The target is the effector binding domain of a bacterial transcription activator from Vibrio: MEPDIIHLPVMKFAGCREALDLHSGNLSEVQQAWYRFFHLDSGLLKHKVRNNQFWGVTSEIDSIPHTYMAGCQVAEYDLNLSTHGIETFETRAQQFARFEHRGHVDNMGETICQAFEWLKQSDFELEDTYILEMYDERCDSDYQESYVVELYFPVQHTNRG

The starting design is a 64-residue minibinder: MKKTNQELIQEFIDEVQDSTIDEILEAFRELIKEIREQGDDDAPEAIFFAQTVLRVILIDKQLR

In silico complex, binder last:
Amino acid sequence: MEPDIIHLPVMKFAGCREALDLHSGNLSEVQQAWYRFFHLDSGLLKHKVRNNQFWGVTSEIDSIPHTYMAGCQVAEYDLNLSTHGIETFETRAQQFARFEHRGHVDNMGETICQAFEWLKQSDFELEDTYILEMYDERCDSDYQESYVVELYFPVQHTNRG
Amino acid sequence: MKKTNQELIQEFIDEVQDSTIDEILEAFRELIKEIREQGDDDAPEAIFFAQTVLRVILIDKQLR
């Protein structure tokens, strides 16, 4: 599996964030983030970049706890987001290794492992402390044969001198 | 009474706390198989959540 190496501009995300307690064995926070996000009033996020496109953000991956956000990309932030429990996450203009899972969801774990294996053997390394996941209408077809998820790893060239 | 999909996902999480990556991959396939075999109406939602949970677990394992 080989990624696309792409440069993306600043991306703005708005959504529902939860702290992850990996040591307690309770990861219901990921489910809670998605549940909260999908139950937001539709009028709260007026500047979505694309309807039917959703993003998961695993961040603070160099610390315990990590955080997880379920949300969407926005062109700009709406007013008073915090009073509705909506939080934000913003990337830098940077390079990403973009991997795609396409196929049976049963093999999702292999896709994740292959992405990390590729990074270890490449001239790239993770640049930041987050990883993005993107879902769109391709993910919802029949969840068995054409499950599609895009994974975005922020990267830089390893020590070139 | 049959287990809910939420109970199946929680059992997967508990099982894999001290597992190797290969064991996690196998346990995940079994989780998906069980959710499909039960055939409850929330199976698509449960599979979506299960795979997001799997990803968080694997990211953590790969970086530790």

The site combines hydrophobic target residues, including Leu27, Trp34, Met108, Ile112 and Phe116, with acidic ones such as Asp106, Glu110 and Glu133. The binder's third helix supplies most of the interface, assisted by the other two.

Every complex here is a computed model, and every outcome a prediction rather than a measurement. Each trial alters the template, the best design so far. Residues spelled out in full are the binder's; abbreviated ones are the target's unless stated otherwise.

## Trial 1: Position 54

Problem: In helix 3, leucine 54 rests against Met108. How does changing leucine 54 to serine stack up against the template?

Solution: Roughly level in predicted binding, so leucine stays. Serine finds no steady partner, suggesting that this contact is dispensable in the starting design.

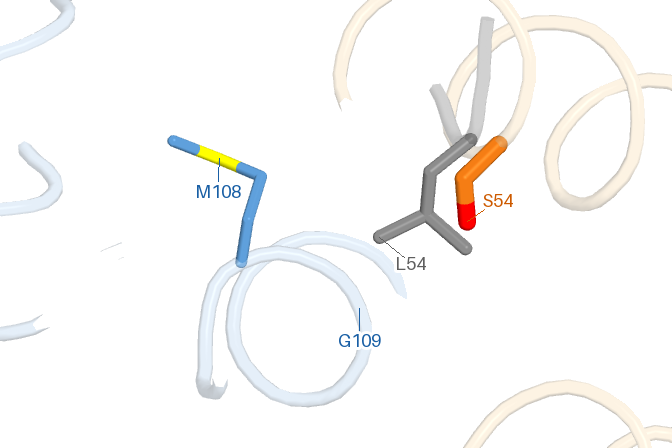
Leucine 54 (gray) to serine (orange), beside the target's Met108 and Gly109 (blue). These views use one predicted model apiece and draw its polar contacts as dashes; some don't hold up in repeat predictions, and the text doesn't count them.

## Trial 2: Position 25

Problem: In helix 2, leucine 25 touches Gly109, Glu110 and Cys113. Is binding worse or better on changing leucine 25 to proline?

Solution: Better, by prediction, and proline enters the template. It keeps Gly109 and Glu110, while leucine 54 gains Ile112 and isoleucine 59 gains Thr58. Proline's constrained backbone may reseat the helices, though the contacts alone do not establish why it helps.

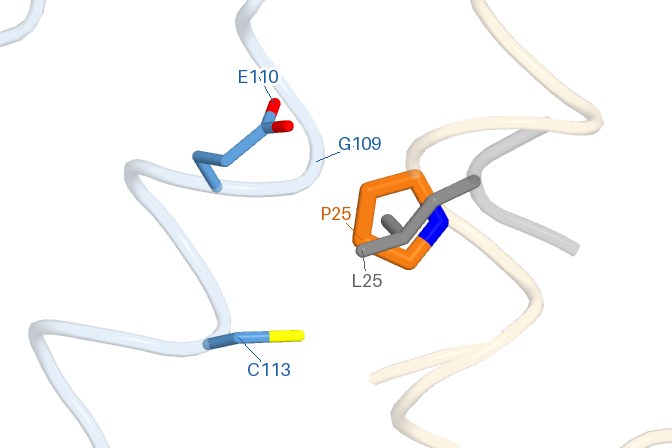
Leucine 25 to proline, with Gly109, Glu110 and Cys113.

## Trial 3: Positions 6 and 63

Problem: We change glutamine 6 to leucine and leucine 63 to methionine. The glutamine, in helix 1, hydrogen-bonds to Gln31; leucine 63, ending helix 3, touches Ile61, Phe116 and Leu126. Is this variant worse than the template?

Solution: No, it is predicted to be equivalent, and the template stands. Leucine cannot form the hydrogen bond and methionine misses Phe116, so neither contact seems essential.

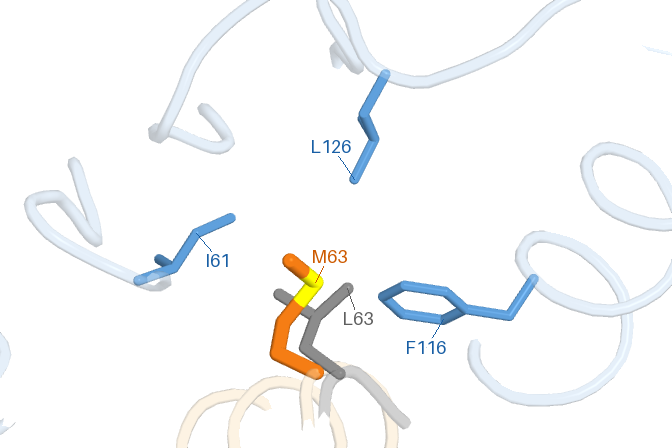
Leucine 63 to methionine, with Ile61, Phe116 and Leu126.

## Trial 4: Position 13

Problem: Isoleucine 13, in helix 1, lies against Gly25 and Leu27. We change isoleucine 13 to methionine. Would you expect this variant to bind the target more or less tightly than the template?

Solution: Neither; modelled binding is about the same, and isoleucine stays. Methionine retains Leu27, probably offering a comparable hydrophobic surface.

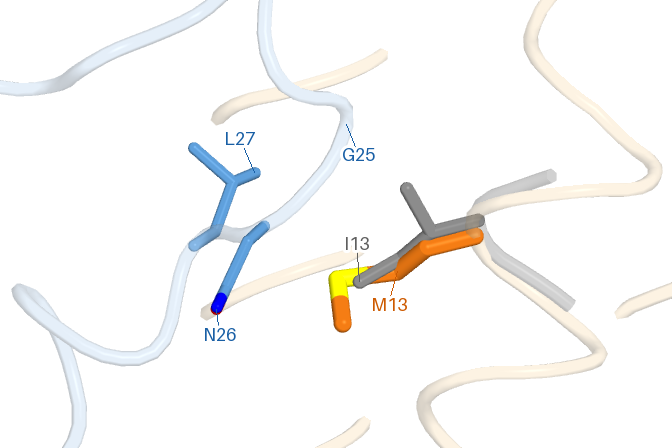
Isoleucine 13 to methionine, with Gly25, Asn26 and Leu27.

## Trial 5: Position 54

Problem: Leucine 54 now meets both Met108 and Ile112. How would you summarise the effect of changing leucine 54 to isoleucine?

Solution: Unaltered predicted binding, so we keep leucine. Isoleucine holds Met108 and trades Ile112 for Gly109, apparently an even exchange between similar side chains.

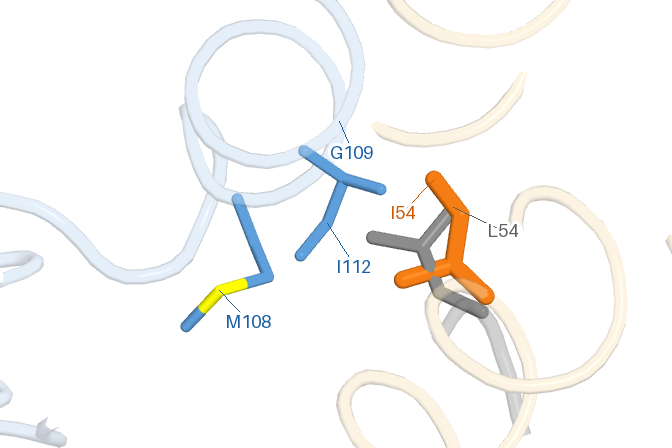
Leucine 54 to isoleucine, with Met108, Gly109 and Ile112.

## Trial 6: Positions 49 and 59

Problem: In helix 3, we change phenylalanine 49 to glutamine and isoleucine 59 to methionine. The phenylalanine contacts Gln31 and Trp34; the isoleucine contacts Thr58, Phe116 and Ile131. What is the predicted effect?

Solution: None, and neither is kept. The binder shifts, with glutamine touching Leu27 and hydrogen-bonding to Gln31, and methionine reaching Thr129, Tyr130 and Ile131. The new contacts may offset those lost.

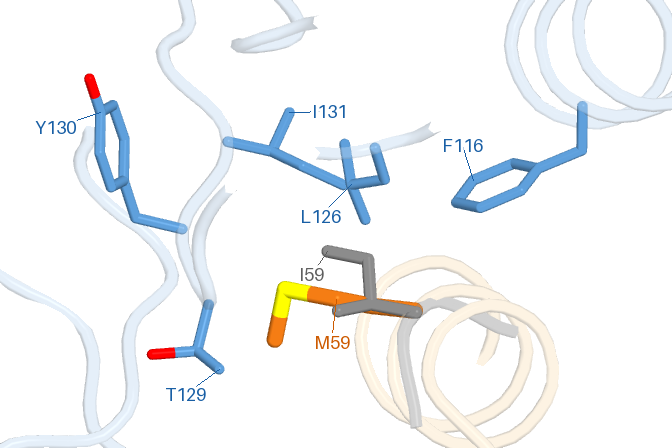
Isoleucine 59 to methionine, with the old binder overlaid on the new pose, near Phe116, Thr129, Tyr130 and Ile131.

## Trial 7: Positions 55 and 62

Problem: In helix 3, we change arginine 55 to valine and glutamine 62 to tyrosine. The arginine touches Ile112 and Leu151, forms a salt bridge with Glu133 and hydrogen-bonds to Tyr135; the glutamine touches Phe116. How does this pair stack up against the template?

Solution: Ahead of it in predicted binding, and both are carried forward. Valine sits against Ile112 and Glu133, while tyrosine spans Cys113 and Phe116 and hydrogen-bonds to Glu117. The ring may cover this patch better, and valine may avoid the cost of burying a charge, but we cannot assign the credit to either alone.

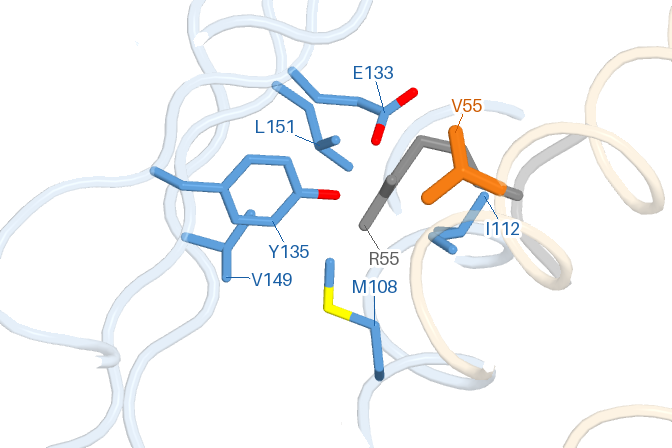
Arginine 55 to valine, with Ile112, Glu133, Tyr135 and Leu151.

## Trial 8: Position 21

Problem: Isoleucine 21, in helix 2, only grazes Cys113. Is binding worse or better on changing isoleucine 21 to valine?

Solution: Neither; the prediction is unchanged, as is the template. Valine also just brushes Cys113, so the missing carbon probably contributes little.

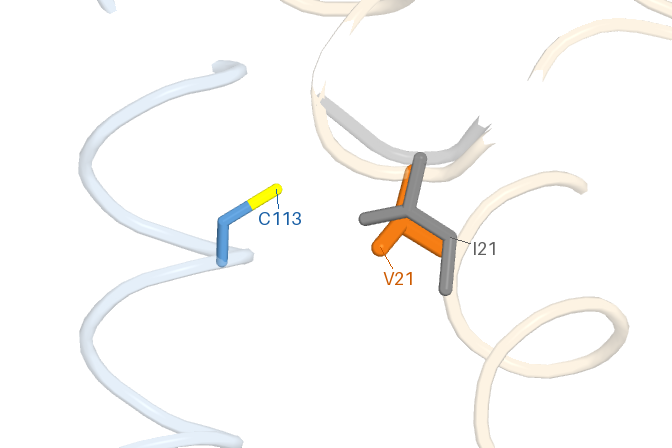
Isoleucine 21 to valine, beside Cys113.

## Trial 9: Position 49

Problem: Phenylalanine 49 leans on Gln31 and Trp34. If we change phenylalanine 49 to threonine, is the variant worse at binding than the template?

Solution: No, computed binding is equivalent, and phenylalanine remains. Threonine keeps only Gln31, suggesting that an aromatic partner for Trp34 is optional at this position.

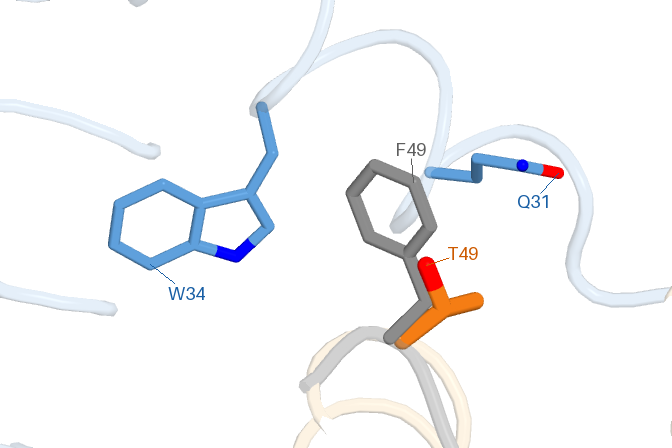
Phenylalanine 49 to threonine, with Gln31 and Trp34.

## Trial 10: Positions 10 and 57

Problem: We change glutamine 10 to valine in helix 1 and isoleucine 57 to valine in helix 3. The glutamine touches Asn26 and hydrogen-bonds to the Gly25 backbone; the isoleucine meets Leu27. Would binding be better or worse?

Solution: Neither; it is predicted to be about the same, and the template holds. Valine 10 has no steady contact and valine 57 scarcely reaches Leu27. Isoleucine 13 picks up Leu27, perhaps compensating.

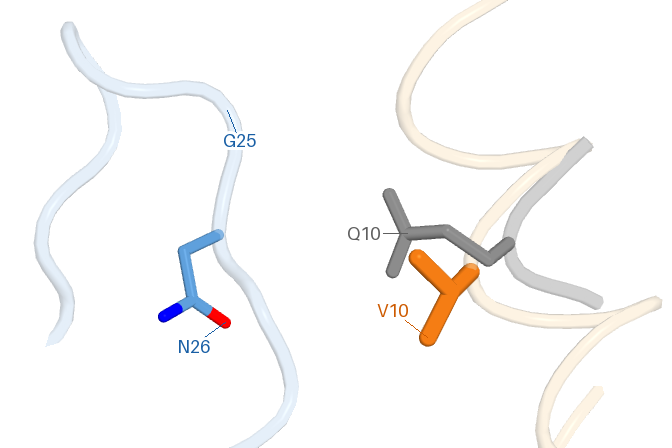
Glutamine 10 to valine, with Gly25 and Asn26.

## Trial 11: Positions 54 and 63

Problem: We change leucine 54 to tyrosine and leucine 63 to isoleucine. The first leucine contacts Met108 and Ile112; the second now only skims Phe116 and Leu126. How would you summarise the consequence?

Solution: Reduced predicted binding, so both are dropped. Tyrosine keeps Ile112, leaves Met108 and hydrogen-bonds to the Gly109 backbone, while isoleucine meets Ile61. Contacts along binder helix 2 also rearrange. Since serine and isoleucine are tolerated at 54 in earlier templates, crowding by the ring is plausible, though neither substitution is tested alone.

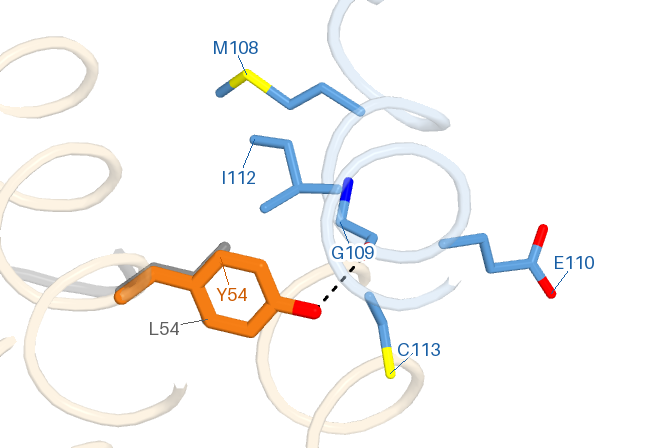
Leucine 54 to tyrosine, with Met108, Gly109 and Ile112.

## Trial 12: Positions 54 and 59

Problem: We change leucine 54 to tyrosine and isoleucine 59 to glycine. The leucine touches Met108 and Ile112; the isoleucine touches Thr58, Phe116 and Ile131. What is the predicted effect?

Solution: Decline, and a large one; both are discarded. The binder cannot be placed reliably, so there are no contacts to interpret. Glycine removes a hydrophobic side chain and tends to destabilise helices, which may compound any crowding by tyrosine.

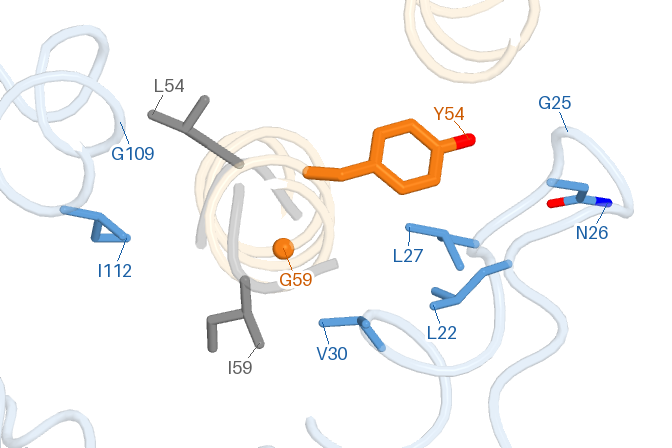
Leucine 54 to tyrosine and isoleucine 59 to glycine, with Leu22, Leu27, Val30, Gly109 and Ile112.

## Trial 13: Positions 10 and 49

Problem: We change glutamine 10 to serine and phenylalanine 49 to leucine. The glutamine engages Gly25 and Asn26, and the phenylalanine Gln31 and Trp34. How does this variant stack up against the template?

Solution: Roughly level by prediction, and it is not adopted. Serine makes no lasting contact, while leucine keeps both of the ring's partners and appears to be an adequate stand-in.

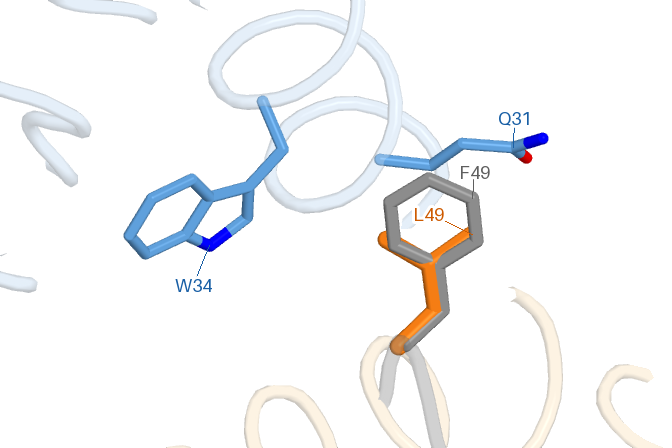
Phenylalanine 49 to leucine, with Gln31 and Trp34.

## Trial 14: Positions 10 and 52

Problem: We change glutamine 10 to aspartate and threonine 52 to proline. The glutamine meets Gly25 and Asn26; the threonine, within helix 3, meets Trp34 and Tyr135. Is binding worse or better?

Solution: Neither; modelled binding is unchanged, and the template stays. Aspartate has no stable partner, while proline nestles against Val30, Trp34 and Tyr68. That packing may balance proline's usual cost inside a helix.

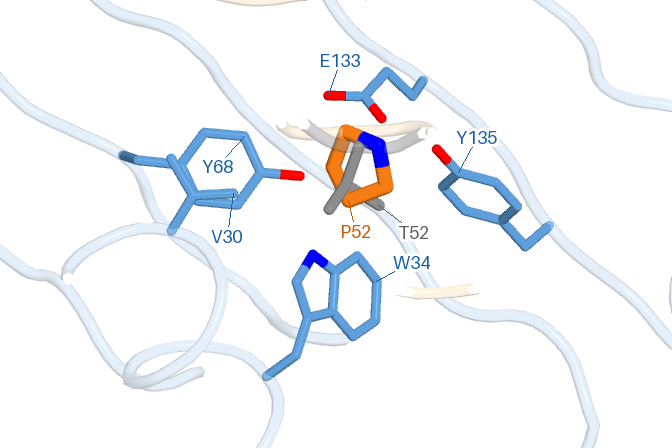
Threonine 52 to proline, with Val30, Trp34, Tyr68 and Tyr135.

## Trial 15: Position 63

Problem: Leucine 63 makes only glancing contact with Phe116 and Leu126. If we change leucine 63 to lysine, is the variant a poorer binder than the template?

Solution: No, it is computed to be equivalent, and leucine stays. Lysine touches Leu126 and forms salt bridges with Glu60 and Asp128. Such pairs may gain little at an interface's edge, where water competes.

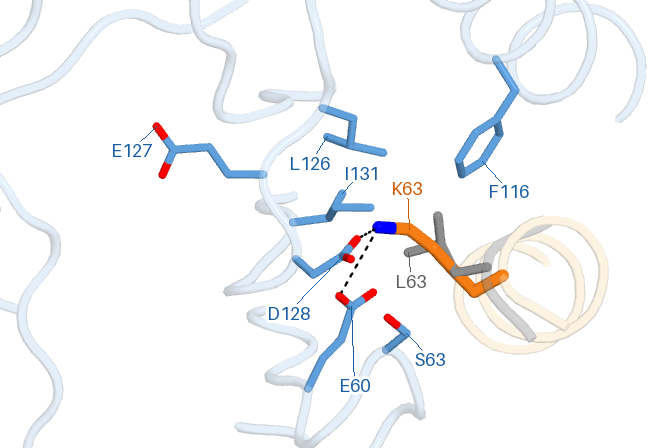
Leucine 63 to lysine, with Glu60, Phe116, Leu126 and Asp128.

## Trial 16: Positions 36 and 55

Problem: We change arginine 36 to glycine and valine 55 to serine. The arginine, in helix 2, forms a salt bridge with Asp106 and hydrogen-bonds to Gln144; the valine touches Ile112 and Glu133. Would binding be better or worse?

Solution: Neither; the prediction is about the same, and the template is retained. Glycine just brushes Tyr143, but serine hydrogen-bonds to Glu133 and glutamine 51 regains a hydrogen bond to Tyr135, possibly making up the loss.

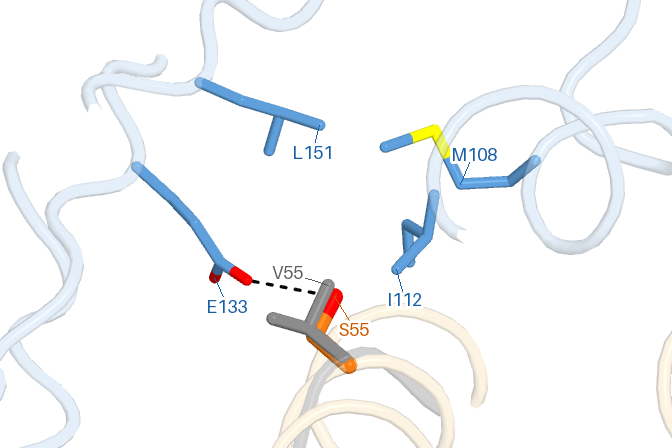
Valine 55 to serine, with Met108, Ile112, Glu133 and Leu151.

## Trial 17: Position 32

Problem: Isoleucine 32, in helix 2, rests on Asp106. How would you summarise the effect of changing isoleucine 32 to alanine?

Solution: Unaltered predicted binding, so isoleucine remains. Alanine hardly reaches Asp106, but a hydrophobic contact with an acidic residue is probably worth little.

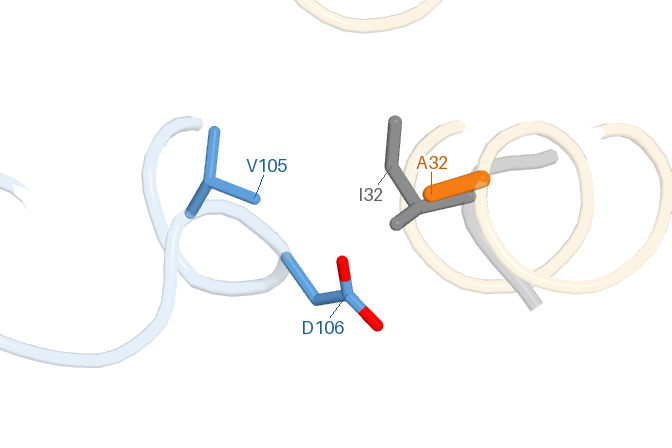
Isoleucine 32 to alanine, with Val105 and Asp106.

## Trial 18: Positions 10 and 54

Problem: We change glutamine 10 to alanine and leucine 54 to isoleucine. The glutamine contacts Gly25 and Asn26, and the leucine Met108 and Ile112. What is the predicted effect?

Solution: None, and neither is kept. Alanine lets go of the target loop, while isoleucine retains Ile112. Phenylalanine 28 takes up Met108, perhaps covering the gap.

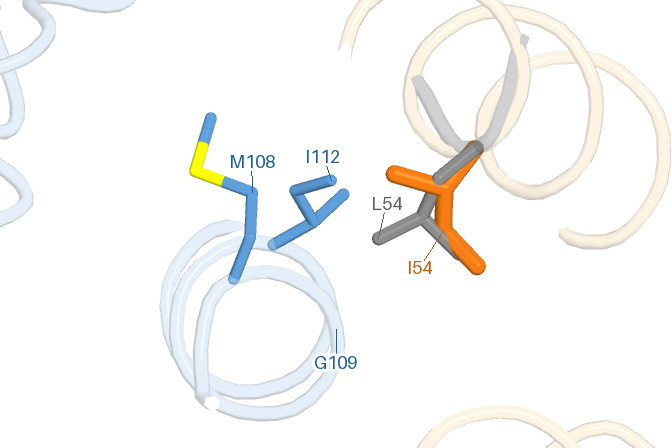
Leucine 54 to isoleucine, with Met108, Gly109 and Ile112.

## What the target asks of a binder

The best design is the template from trial 7, predicted to bind far better than the start, with a confidently modelled interface. It carries leucine 25 to proline, arginine 55 to valine and glutamine 62 to tyrosine.

Its sequence is: MKKTNQELIQEFIDEVQDSTIDEIPEAFRELIKEIREQGDDDAPEAIFFAQTVLVVILIDKYLR

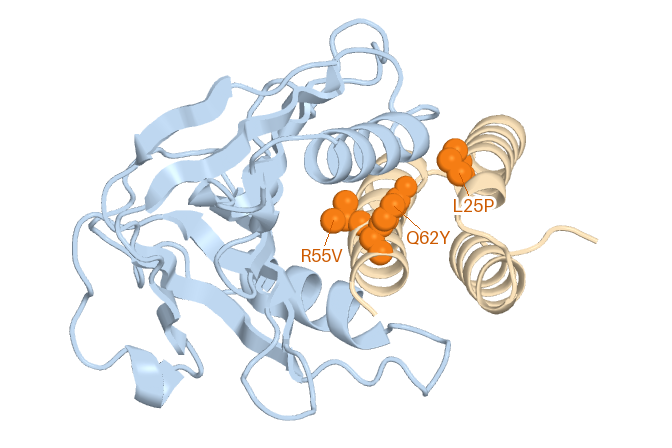
The final complex, with the target pale blue, the binder pale orange and the substituted side chains as orange spheres.

The predictions favor a largely hydrophobic face on helix 3. In the model, binder Phe48 meets target Trp34, Phe38 and Tyr135; binder Leu54 and Leu58 cover target Met108, Ile112 and Cys113; and binder Ile59 meets target Thr58, Phe116 and Ile131. Positions 48 and 58 are never varied, so their importance is inferred from contacts alone.

On that foundation, the predictions favor proline at binder position 25, against target Gly109 and Glu110, and a compact residue at 55 together with tyrosine at 62, whose ring and hydroxyl suit target Phe116 and Glu117. Binder positions 10 and 49 accept varied side chains, and extra salt bridges from 63 bring no predicted gain. The things to avoid, each seen only in a paired substitution, are a bulky tyrosine at 54 and, especially alongside it, glycine in place of the hydrophobic side chain at 59.